# Redesigning a minibinder against a hemerythrin domain protein

The target is a hemerythrin HHE cation binding domain-containing protein from Burkholderiaceae.

Target sequence: MSLTTILKGEHQEIFRLLEACRDLGLTDAGRAKLKEAKALVMAHLAREDRSLYPQMQQHAVTKDLATSYASEMKGISQEVLTFFDSLERGKTGMDFARQMGAAIVHLRQRMTREEIRLYPAFDQHCA

Starting binder: VSVKELKKLYRKILRLVPDHPYVYSEIKFLFKYMLEDISETKDPKEKQRLMKKYKRALSRLIEIFEKNPEMDGDEMLEAILEVFDD

In silico complex, binder last:
């Protein structure tokens, strides 16, 4: 199984876990799903940092794309992790719900761009 | 503005997005916390201001979805963010 196939599978599983968290709410089961989602997001980002970006940065054709995506990833991942931290600390209310919605939308947009541009470039030039 | 009125608007939105599971889940999630905010607001004047604010947001969302029936799920999620950012 290729690296980018693994990474796409992680995208699908992250959103499955976040959907389950929304359905279960702030119950113990929902919090357990949230912890699973947070762990998978962190592992996913670490896999990109260790296995994707270094290889792309070795090639002139993909170096600038990889640098741009890695830089953007830090901002989006901080937003997502801030959301997870707020929930773990028991933050609730409508402001929390808006923050979760924004984090999920930005994560979906980023992961779509990865699947359309970043991962195909890796497959073409680095795989 | 009443909770019954807000629930009617909420149920109408859910009927507009049945084929978009992420949108459906986001609407359910937001409405749950709308009700929580209302229930935790003790000052009657603030409670009415909050319910009027939420009625306006839900009504705007209905208008957007009814006028744009071919929106995909990502476009719907962006509209939700925009409506509740105000």
């Amino acid at each position: 199984m290729s690296l980018t196939t693994i990474l796409k599978g992680e995208h699908q599983e992250i959103f499955r876990l976040l959907e389950a968290c929304r359905d279960l709410g702030l119950t113990d089961a929902g919090r357990a799903k949230l912890k699973e989602a947070k762990a998978l997001v962190m592992a996913h980002l670490a896999r990109e940092d260790r296995s994707l970006y270094p290889q792309m940065q070795q090639h002139a054709v993909t170096k600038d794309l990889a640098t741009s995506y890695a830089s953007e990833m830090k901002g989006i991942s901080q937003e997502v992790l801030t959301f997870f931290d707020s929930l773990e600390r028991g933050k609730t209310g409508m402001d929390f719900a808006r923050q979760m919605g924004a984090a999920i939308v930005h994560l979906r947009q980023r992961m779509t761009r990865e699947e359309i541009r970043l991962y195909p470039a890796f497959d073409q030039h680095c795989a | 503005v009443s909770v019954k009125e807000l629930k009617k608007l909420y149920r109408k939105i859910l009927r507009l997005v049945p084929d978009h599971p992420y949108v459906y889940s986001e609407i359910k999630f937001l409405f749950k916390y709308m009700l929580e905010d209302i229930s935790e607001t003790k000052d009657p004047k603030e409670k009415q201001r909050l319910m009027k604010k939420y009625k306006r947001a839900l009504s705007r969302l209905i208008e957007i979805f009814e006028k744009n029936p071919e929106m995909d799920g990502d476009e719907m999620l962006e509209a939700i963010l925009e409506v509740f950012d105000d």

All structures and binding effects here are computed rather than measured, and may be mistaken.

## Round 1

Problem. What does Tyr22→Ala + Glu26→Arg, in binder helix 2, do to the starting design?

Solution. Computed binding goes down, so the start remains the reference, the best design so far. Binder Tyr22 lies against target Glu19 and Arg108, and binder Glu26 forms a salt bridge with target Arg22. The variant cannot be placed reliably. Plausibly, alanine gives up packing while arginine turns attraction into repulsion.

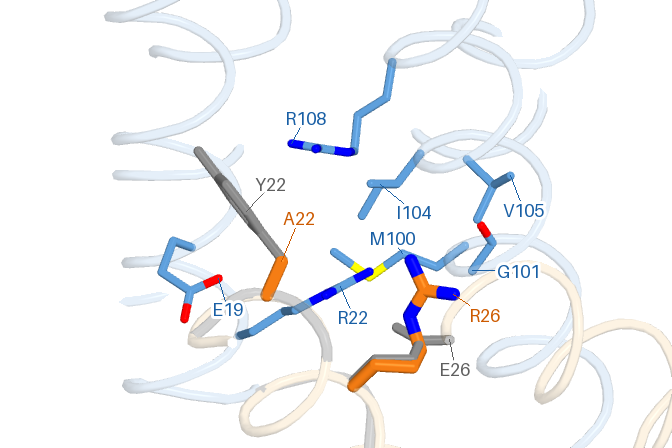
Tyr22→Ala + Glu26→Arg overlaid on the reference pose near target Glu19, Arg22 and Arg108, with old side chains gray, new ones orange and target residues blue. These views use one predicted model apiece and draw its polar contacts as dashes; only those that persist from model to model count as bonds in the text.

## Round 2

Problem. How does Tyr22→Glu + Glu26→Leu fare at the same positions?

Solution. The pair scores far above the reference and replaces it. Binder Glu22 forms salt bridges with target Arg22 and Arg108, despite lying near the negative Glu19. Binder Leu26 gives up the old salt bridge and rests against target Gly101, whose lack of a side chain leaves room. The acid seems better placed at 22, though neither change is tested alone.

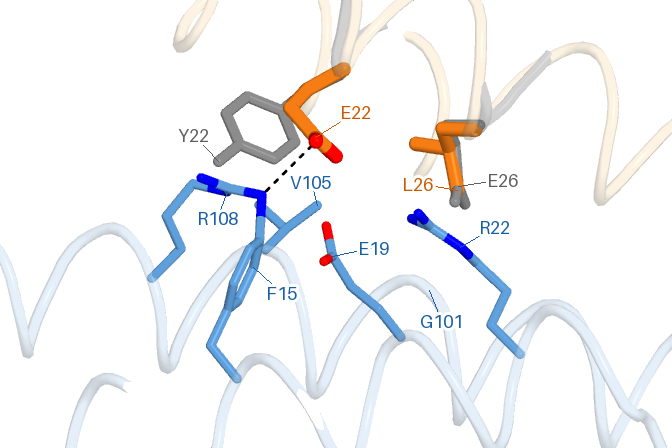
Tyr22→Glu + Glu26→Leu near target Arg22, Gly101 and Arg108, with the earlier binder overlaid on the variant's pose.

## Round 3

Problem. What follows from Pro18→Ala + Lys28→Glu + Tyr33→Phe, the first in a binder loop and the others in helix 2?

Solution. Computed binding falls sharply. Binder positions 18 and 28 make no lasting target contact before or after. Binder Phe33 keeps target Gly93 and Ala97 but loses Met94 and Phe96, and binder Phe29 also loses Phe96. Thinner packing may contribute, as may effects of the other changes on the binder's fold.

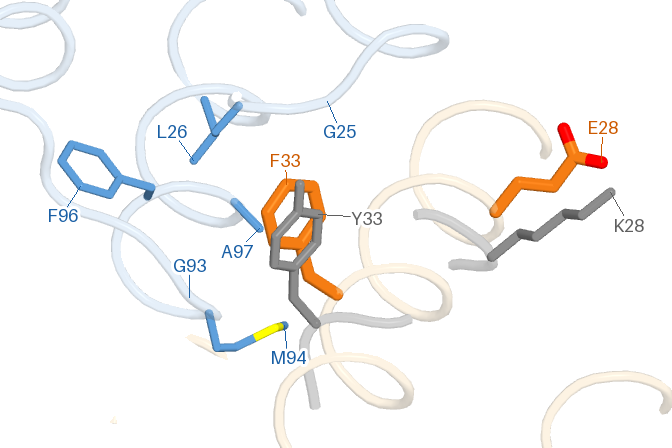
Tyr33→Phe and Lys28→Glu, shown with target Gly93, Met94, Phe96 and Ala97.

## Round 4

Problem. Does Asp74→Asn, in binder helix 4, matter?

Solution. It is predicted to be neutral, and the reference stays. Either side chain only grazes target Gln109, so the charge here appears to contribute little.

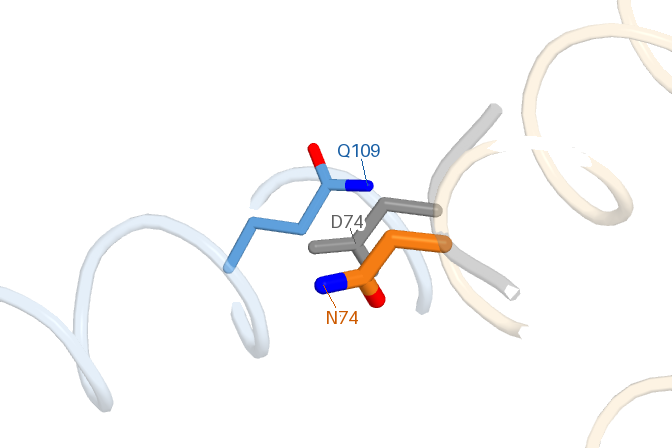
Asp74→Asn beside target Gln109.

## Round 5

Problem. What is the effect of Met34→Gln + Asp37→Asn in binder helix 2, together with Leu81→Asn in helix 4?

Solution. The variant scores far below the reference and has no dependable binding pose. In the reference, binder Met34 meets target Met94, Asp37 brushes Gly93 and Met94, and Leu81 covers Ala102 and Val105. Polar amides probably suit these nonpolar surfaces less than methionine and leucine do, but the effects cannot be separated.

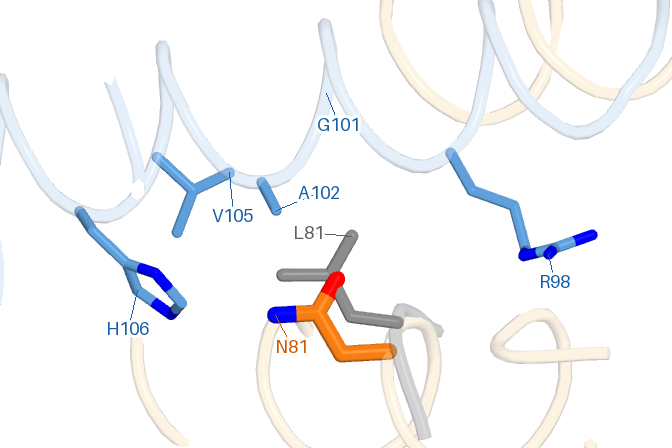
Leu81→Asn overlaid on the reference pose near target Ala102 and Val105.

## Round 6

Problem. How does the binder respond to Asp74→Gln + Asp85→Trp, in helix 4 and the tail after it?

Solution. Computed binding goes down. Binder Gln74 sits more firmly against target Gln109, and Trp85 reaches target Gln99, whereas Asp85 lightly touches Arg98. Binder Lys53 now lies near target Arg98, a pairing of positive charges that may outweigh the added packing.

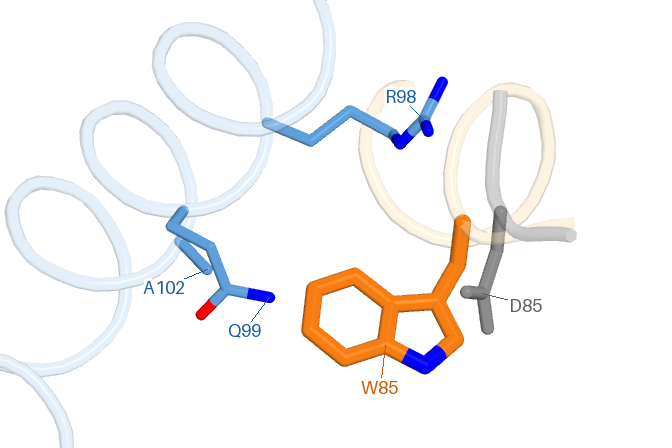
Asp85→Trp with target Arg98, Gln99 and Ala102.

## Round 7

Problem. What does Leu77→His do in binder helix 4?

Solution. It is predicted to be strongly deleterious. Binder Leu77 rests on target Val105, and with histidine the docking becomes uncertain. A flat, polar ring is probably a poor substitute in this aliphatic contact.

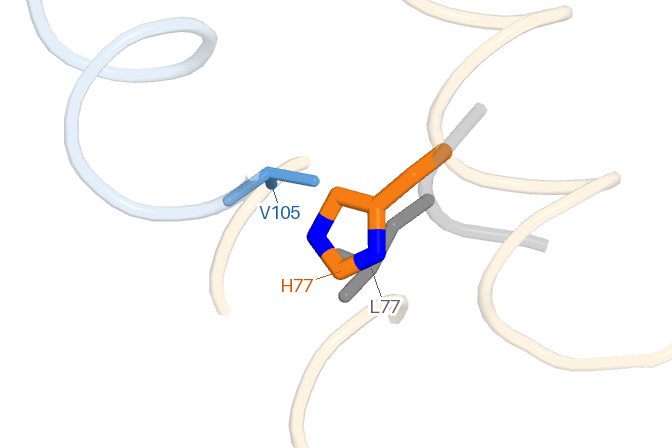
Leu77→His beside target Val105.

## Round 8

Problem. Where does Phe29→Lys + Tyr33→Phe + Met34→Ala, all in binder helix 2, leave the design?

Solution. It scores far below the reference, with no trustworthy placement. In the reference, binder Phe29 touches target Arg22, Phe96, Ala97 and Met100, Tyr33 lies along the stretch from Gly93 to Ala97, and Met34 meets Met94. Lysine would bring positive charge into a largely nonpolar site beside an arginine, and alanine would shorten the reach to Met94. Either could contribute.

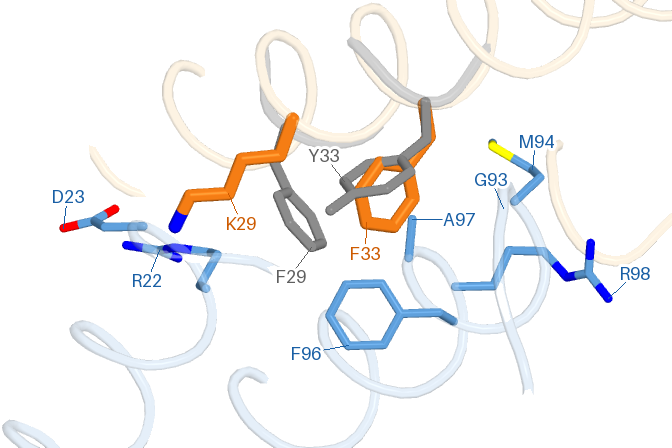
Phe29→Lys and Tyr33→Phe overlaid on the reference pose near target Arg22, Met94, Phe96 and Ala97.

## Round 9

Problem. What comes of Leu77→Val + Glu78→His in binder helix 4?

Solution. Computed binding drops steeply. Binder Val77 still touches target Val105, but His78 only skims target His106 and Gln109, losing the hydrogen bond from Glu78 to His106. Binder Phe84 also parts from target Arg98. The helix may sit less well, through the lost bond, the shorter valine or both.

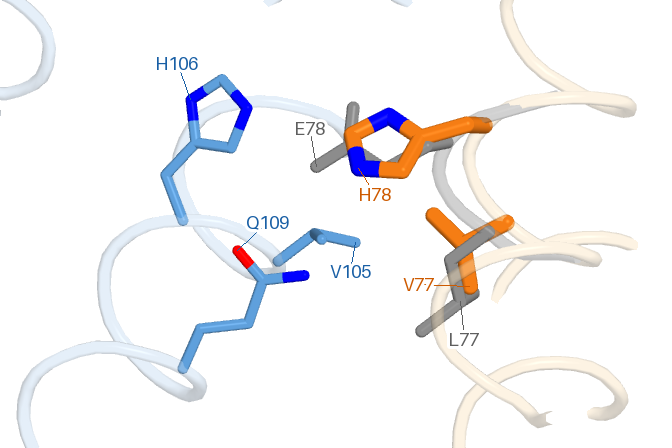
Leu77→Val + Glu78→His with target Val105, His106 and Gln109.

## Round 10

Problem. What does Asp85→Trp do alone in the binder's tail?

Solution. The change is predicted to be deleterious. The large ring spreads over target Arg98, Gln99 and Ala102, yet binder Lys53 again ends up near Arg98. This change is enough to account for the direction of round 6. Keeping an acid beside that arginine appears more valuable than covering extra surface.

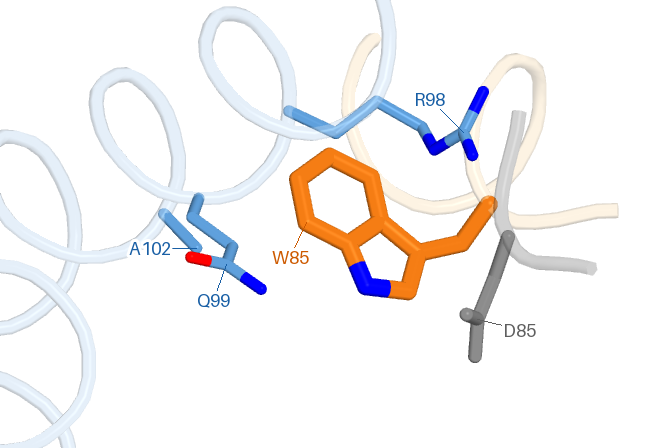
Asp85→Trp alone, with target Arg98, Gln99 and Ala102.

## Round 11

Problem. How does Asp37→Lys + Asp74→Leu, in binder helices 2 and 4, compare?

Solution. It scores far below the reference and cannot be docked with confidence. Binder Asp37 has only glancing contact with target Gly93 and Met94, as does Asp74 with Gln109, so the contacts do not explain so large a loss.

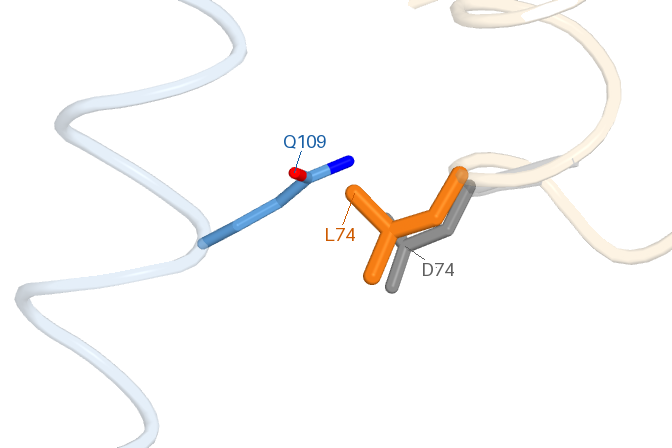
Asp74→Leu overlaid on the reference pose beside target Gln109.

## Round 12

Problem. What happens with Leu77→Trp in binder helix 4?

Solution. Computed binding goes down heavily, and the pose is unreliable. Tryptophan is hydrophobic, but probably too bulky for the space leucine fills against target Val105. Together with round 7, this suggests that shape matters here.

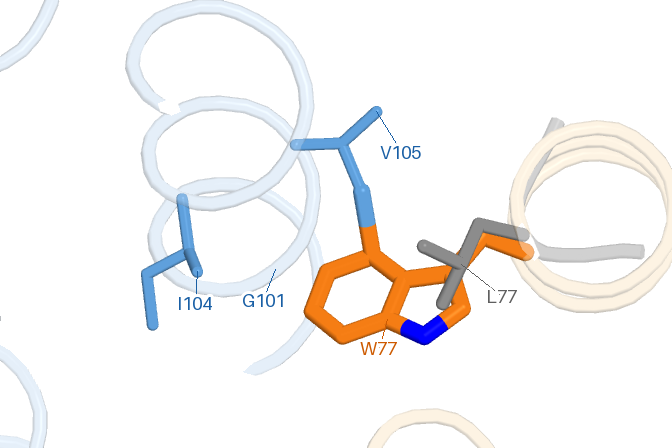
Leu77→Trp with target Gly101, Ile104 and Val105.

## Round 13

Problem. What is the result of Glu22→Gln + Phe29→Asp in binder helix 2, combined with Leu77→Ile in helix 4?

Solution. The combination is predicted to be strongly deleterious, and no convincing pose emerges. Glutamine removes the charge that pairs with target Arg22 and Arg108. Aspartate replaces the ring against target Ala97 and Met100, and isoleucine reshapes the contact with Val105. Any of these could be costly.

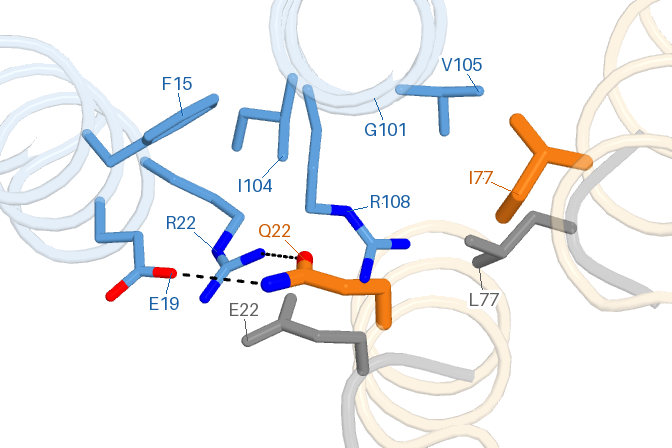
Glu22→Gln and Leu77→Ile with target Glu19, Arg22, Val105 and Arg108.

## Round 14

Problem. What does Leu30→Phe do in binder helix 2?

Solution. Computed binding goes up, and this variant becomes the reference. Binder Phe30 keeps leucine's contacts with target Met94 and Ala97 and extends to Arg98. The larger ring probably fills spare room while keeping the contact nonpolar.

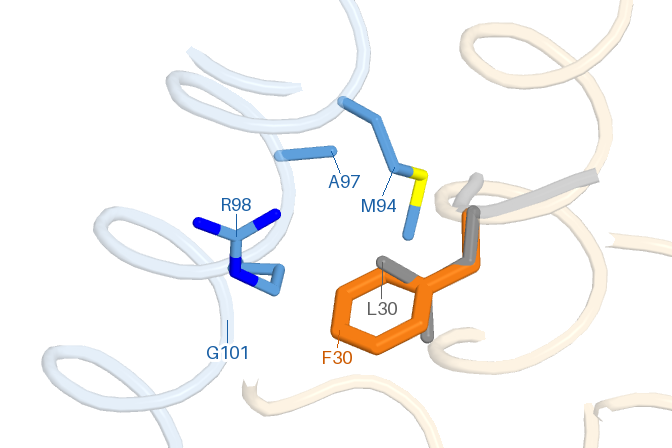
Leu30→Phe with target Met94, Ala97 and Arg98.

## Round 15

Problem. Does Ser25→Ala, in binder helix 2, make a difference?

Solution. The variant scores about level with the reference and is not kept. Serine and alanine both make only faint contact with target Arg22, so the hydroxyl seems dispensable.

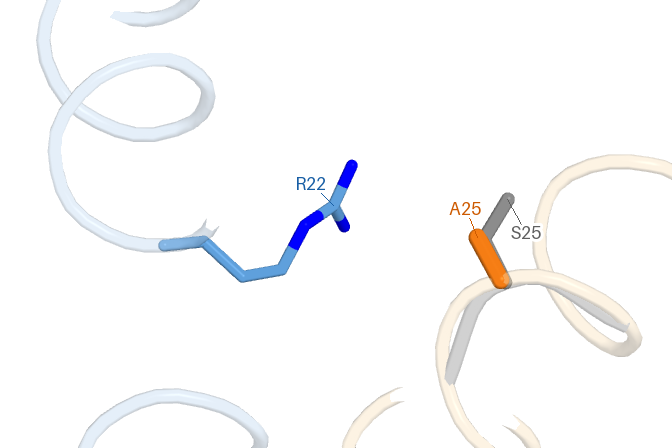
Ser25→Ala beside target Arg22.

## Round 16

Problem. How does Ser25→Lys + Tyr33→Gln in binder helix 2, with Ala57→Lys in helix 3, perform?

Solution. The set is predicted to be beneficial and is carried forward as the reference. Binder Lys25 forms a salt bridge with target Glu19 and lies along Arg22, despite their like charges. Binder Gln33 retains target Gly93, Met94 and Ala97, while Lys57 makes no persistent contact. The backbone hydrogen bond to target Arg98 passes from binder Phe84 to Leu81.

The new salt bridge is a plausible source of the gain, but it is not isolated. Binder positions 29 and 33 both lose target Phe96, as in round 3, so that loss alone is unlikely to explain the earlier drop.

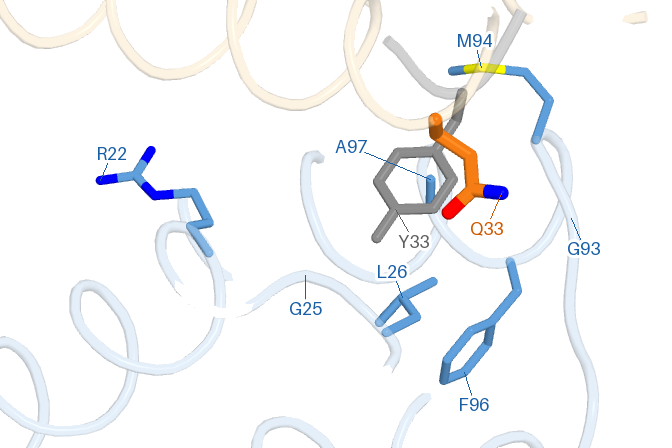
Tyr33→Gln with target Gly93, Met94, Phe96 and Ala97.

## Round 17

Problem. What is the effect of Phe29→Gly in binder helix 2?

Solution. Computed binding falls a long way. Glycine loses the ring's contacts with target Arg22, Ala97 and Met100, and binder Glu22 and Lys25 also disengage from target Arg22. Binder Phe84 regains target Arg98, evidently without compensating. The ring probably anchors this region, and glycine may also weaken the helix.

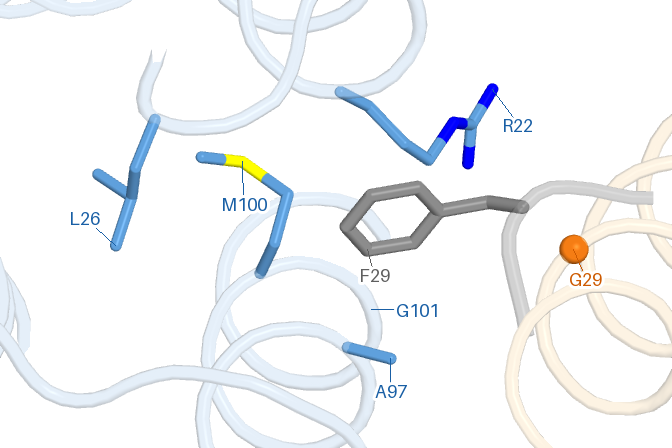
Phe29→Gly with target Arg22, Ala97 and Met100.

## Round 18

Problem. What follows from Leu26→Glu in binder helix 2, along with Glu70→Asp + Asp85→Glu in a loop and the tail?

Solution. The variant scores far below the reference, and its placement is uncertain. Binder Leu26 covers target Gly101, Asp85 now forms a salt bridge with target Arg98, and Glu70 has no stable contact. Restoring an acid at 26, now alongside binder Glu22, may cost packing and crowd negative charges, though the other changes could contribute.

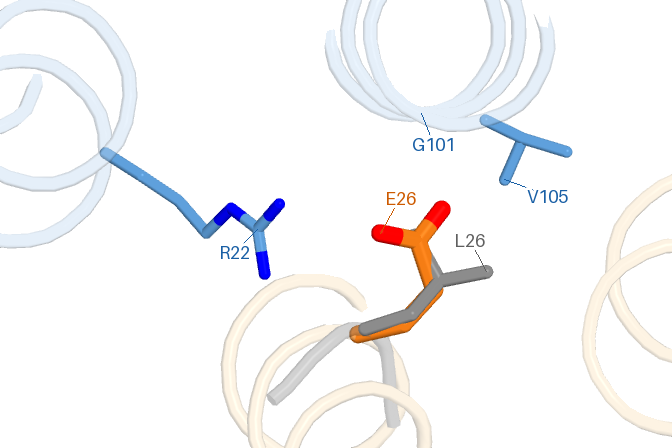
Leu26→Glu with target Arg22, Gly101 and Val105.

## What the target wants from a binder

The best design is the one from round 16, carrying Tyr22→Glu + Ser25→Lys + Glu26→Leu + Leu30→Phe + Tyr33→Gln + Ala57→Lys. Its computed binding is far above that of the start, and its interface is modelled with confidence.

Final binder: VSVKELKKLYRKILRLVPDHPEVYKLIKFFFKQMLEDISETKDPKEKQRLMKKYKRKLSRLIEIFEKNPEMDGDEMLEAILEVFDD

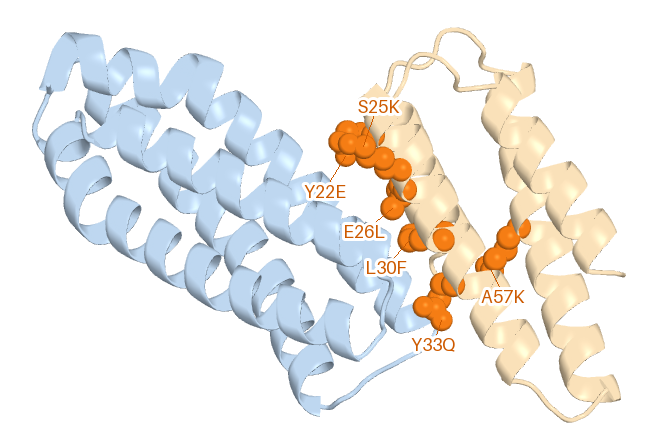
The final complex, with the target pale blue, the binder pale orange and side chains that differ from the start as orange spheres.

The predictions favor a nonpolar center built from binder helices 2 and 4. Binder Phe29 lies against target Arg22, Ala97 and Met100, Phe30 against Met94, Ala97 and Arg98, and Leu77 against Val105. These positions have the clearest support, from single changes. Binder Leu26 over target Gly101 and Leu81 over Ala102 and Val105 extend this surface, though their evidence comes from combinations.

Around that center, the predictions favor matched polar groups: binder Glu22 for target Arg22 and Arg108, Lys25 for Glu19, Glu78 for His106 and Asp85 for Arg98. Binder position 74 tolerates asparagine, and position 33 can hold glutamine in the final combination.

The predictions argue against removing the ring at binder position 29, putting histidine or tryptophan at 77, or trading the acid at 85 for tryptophan. Less directly, they also disfavor charged side chains at binder positions 26 and 29 and polar replacements for Met34 and Leu81.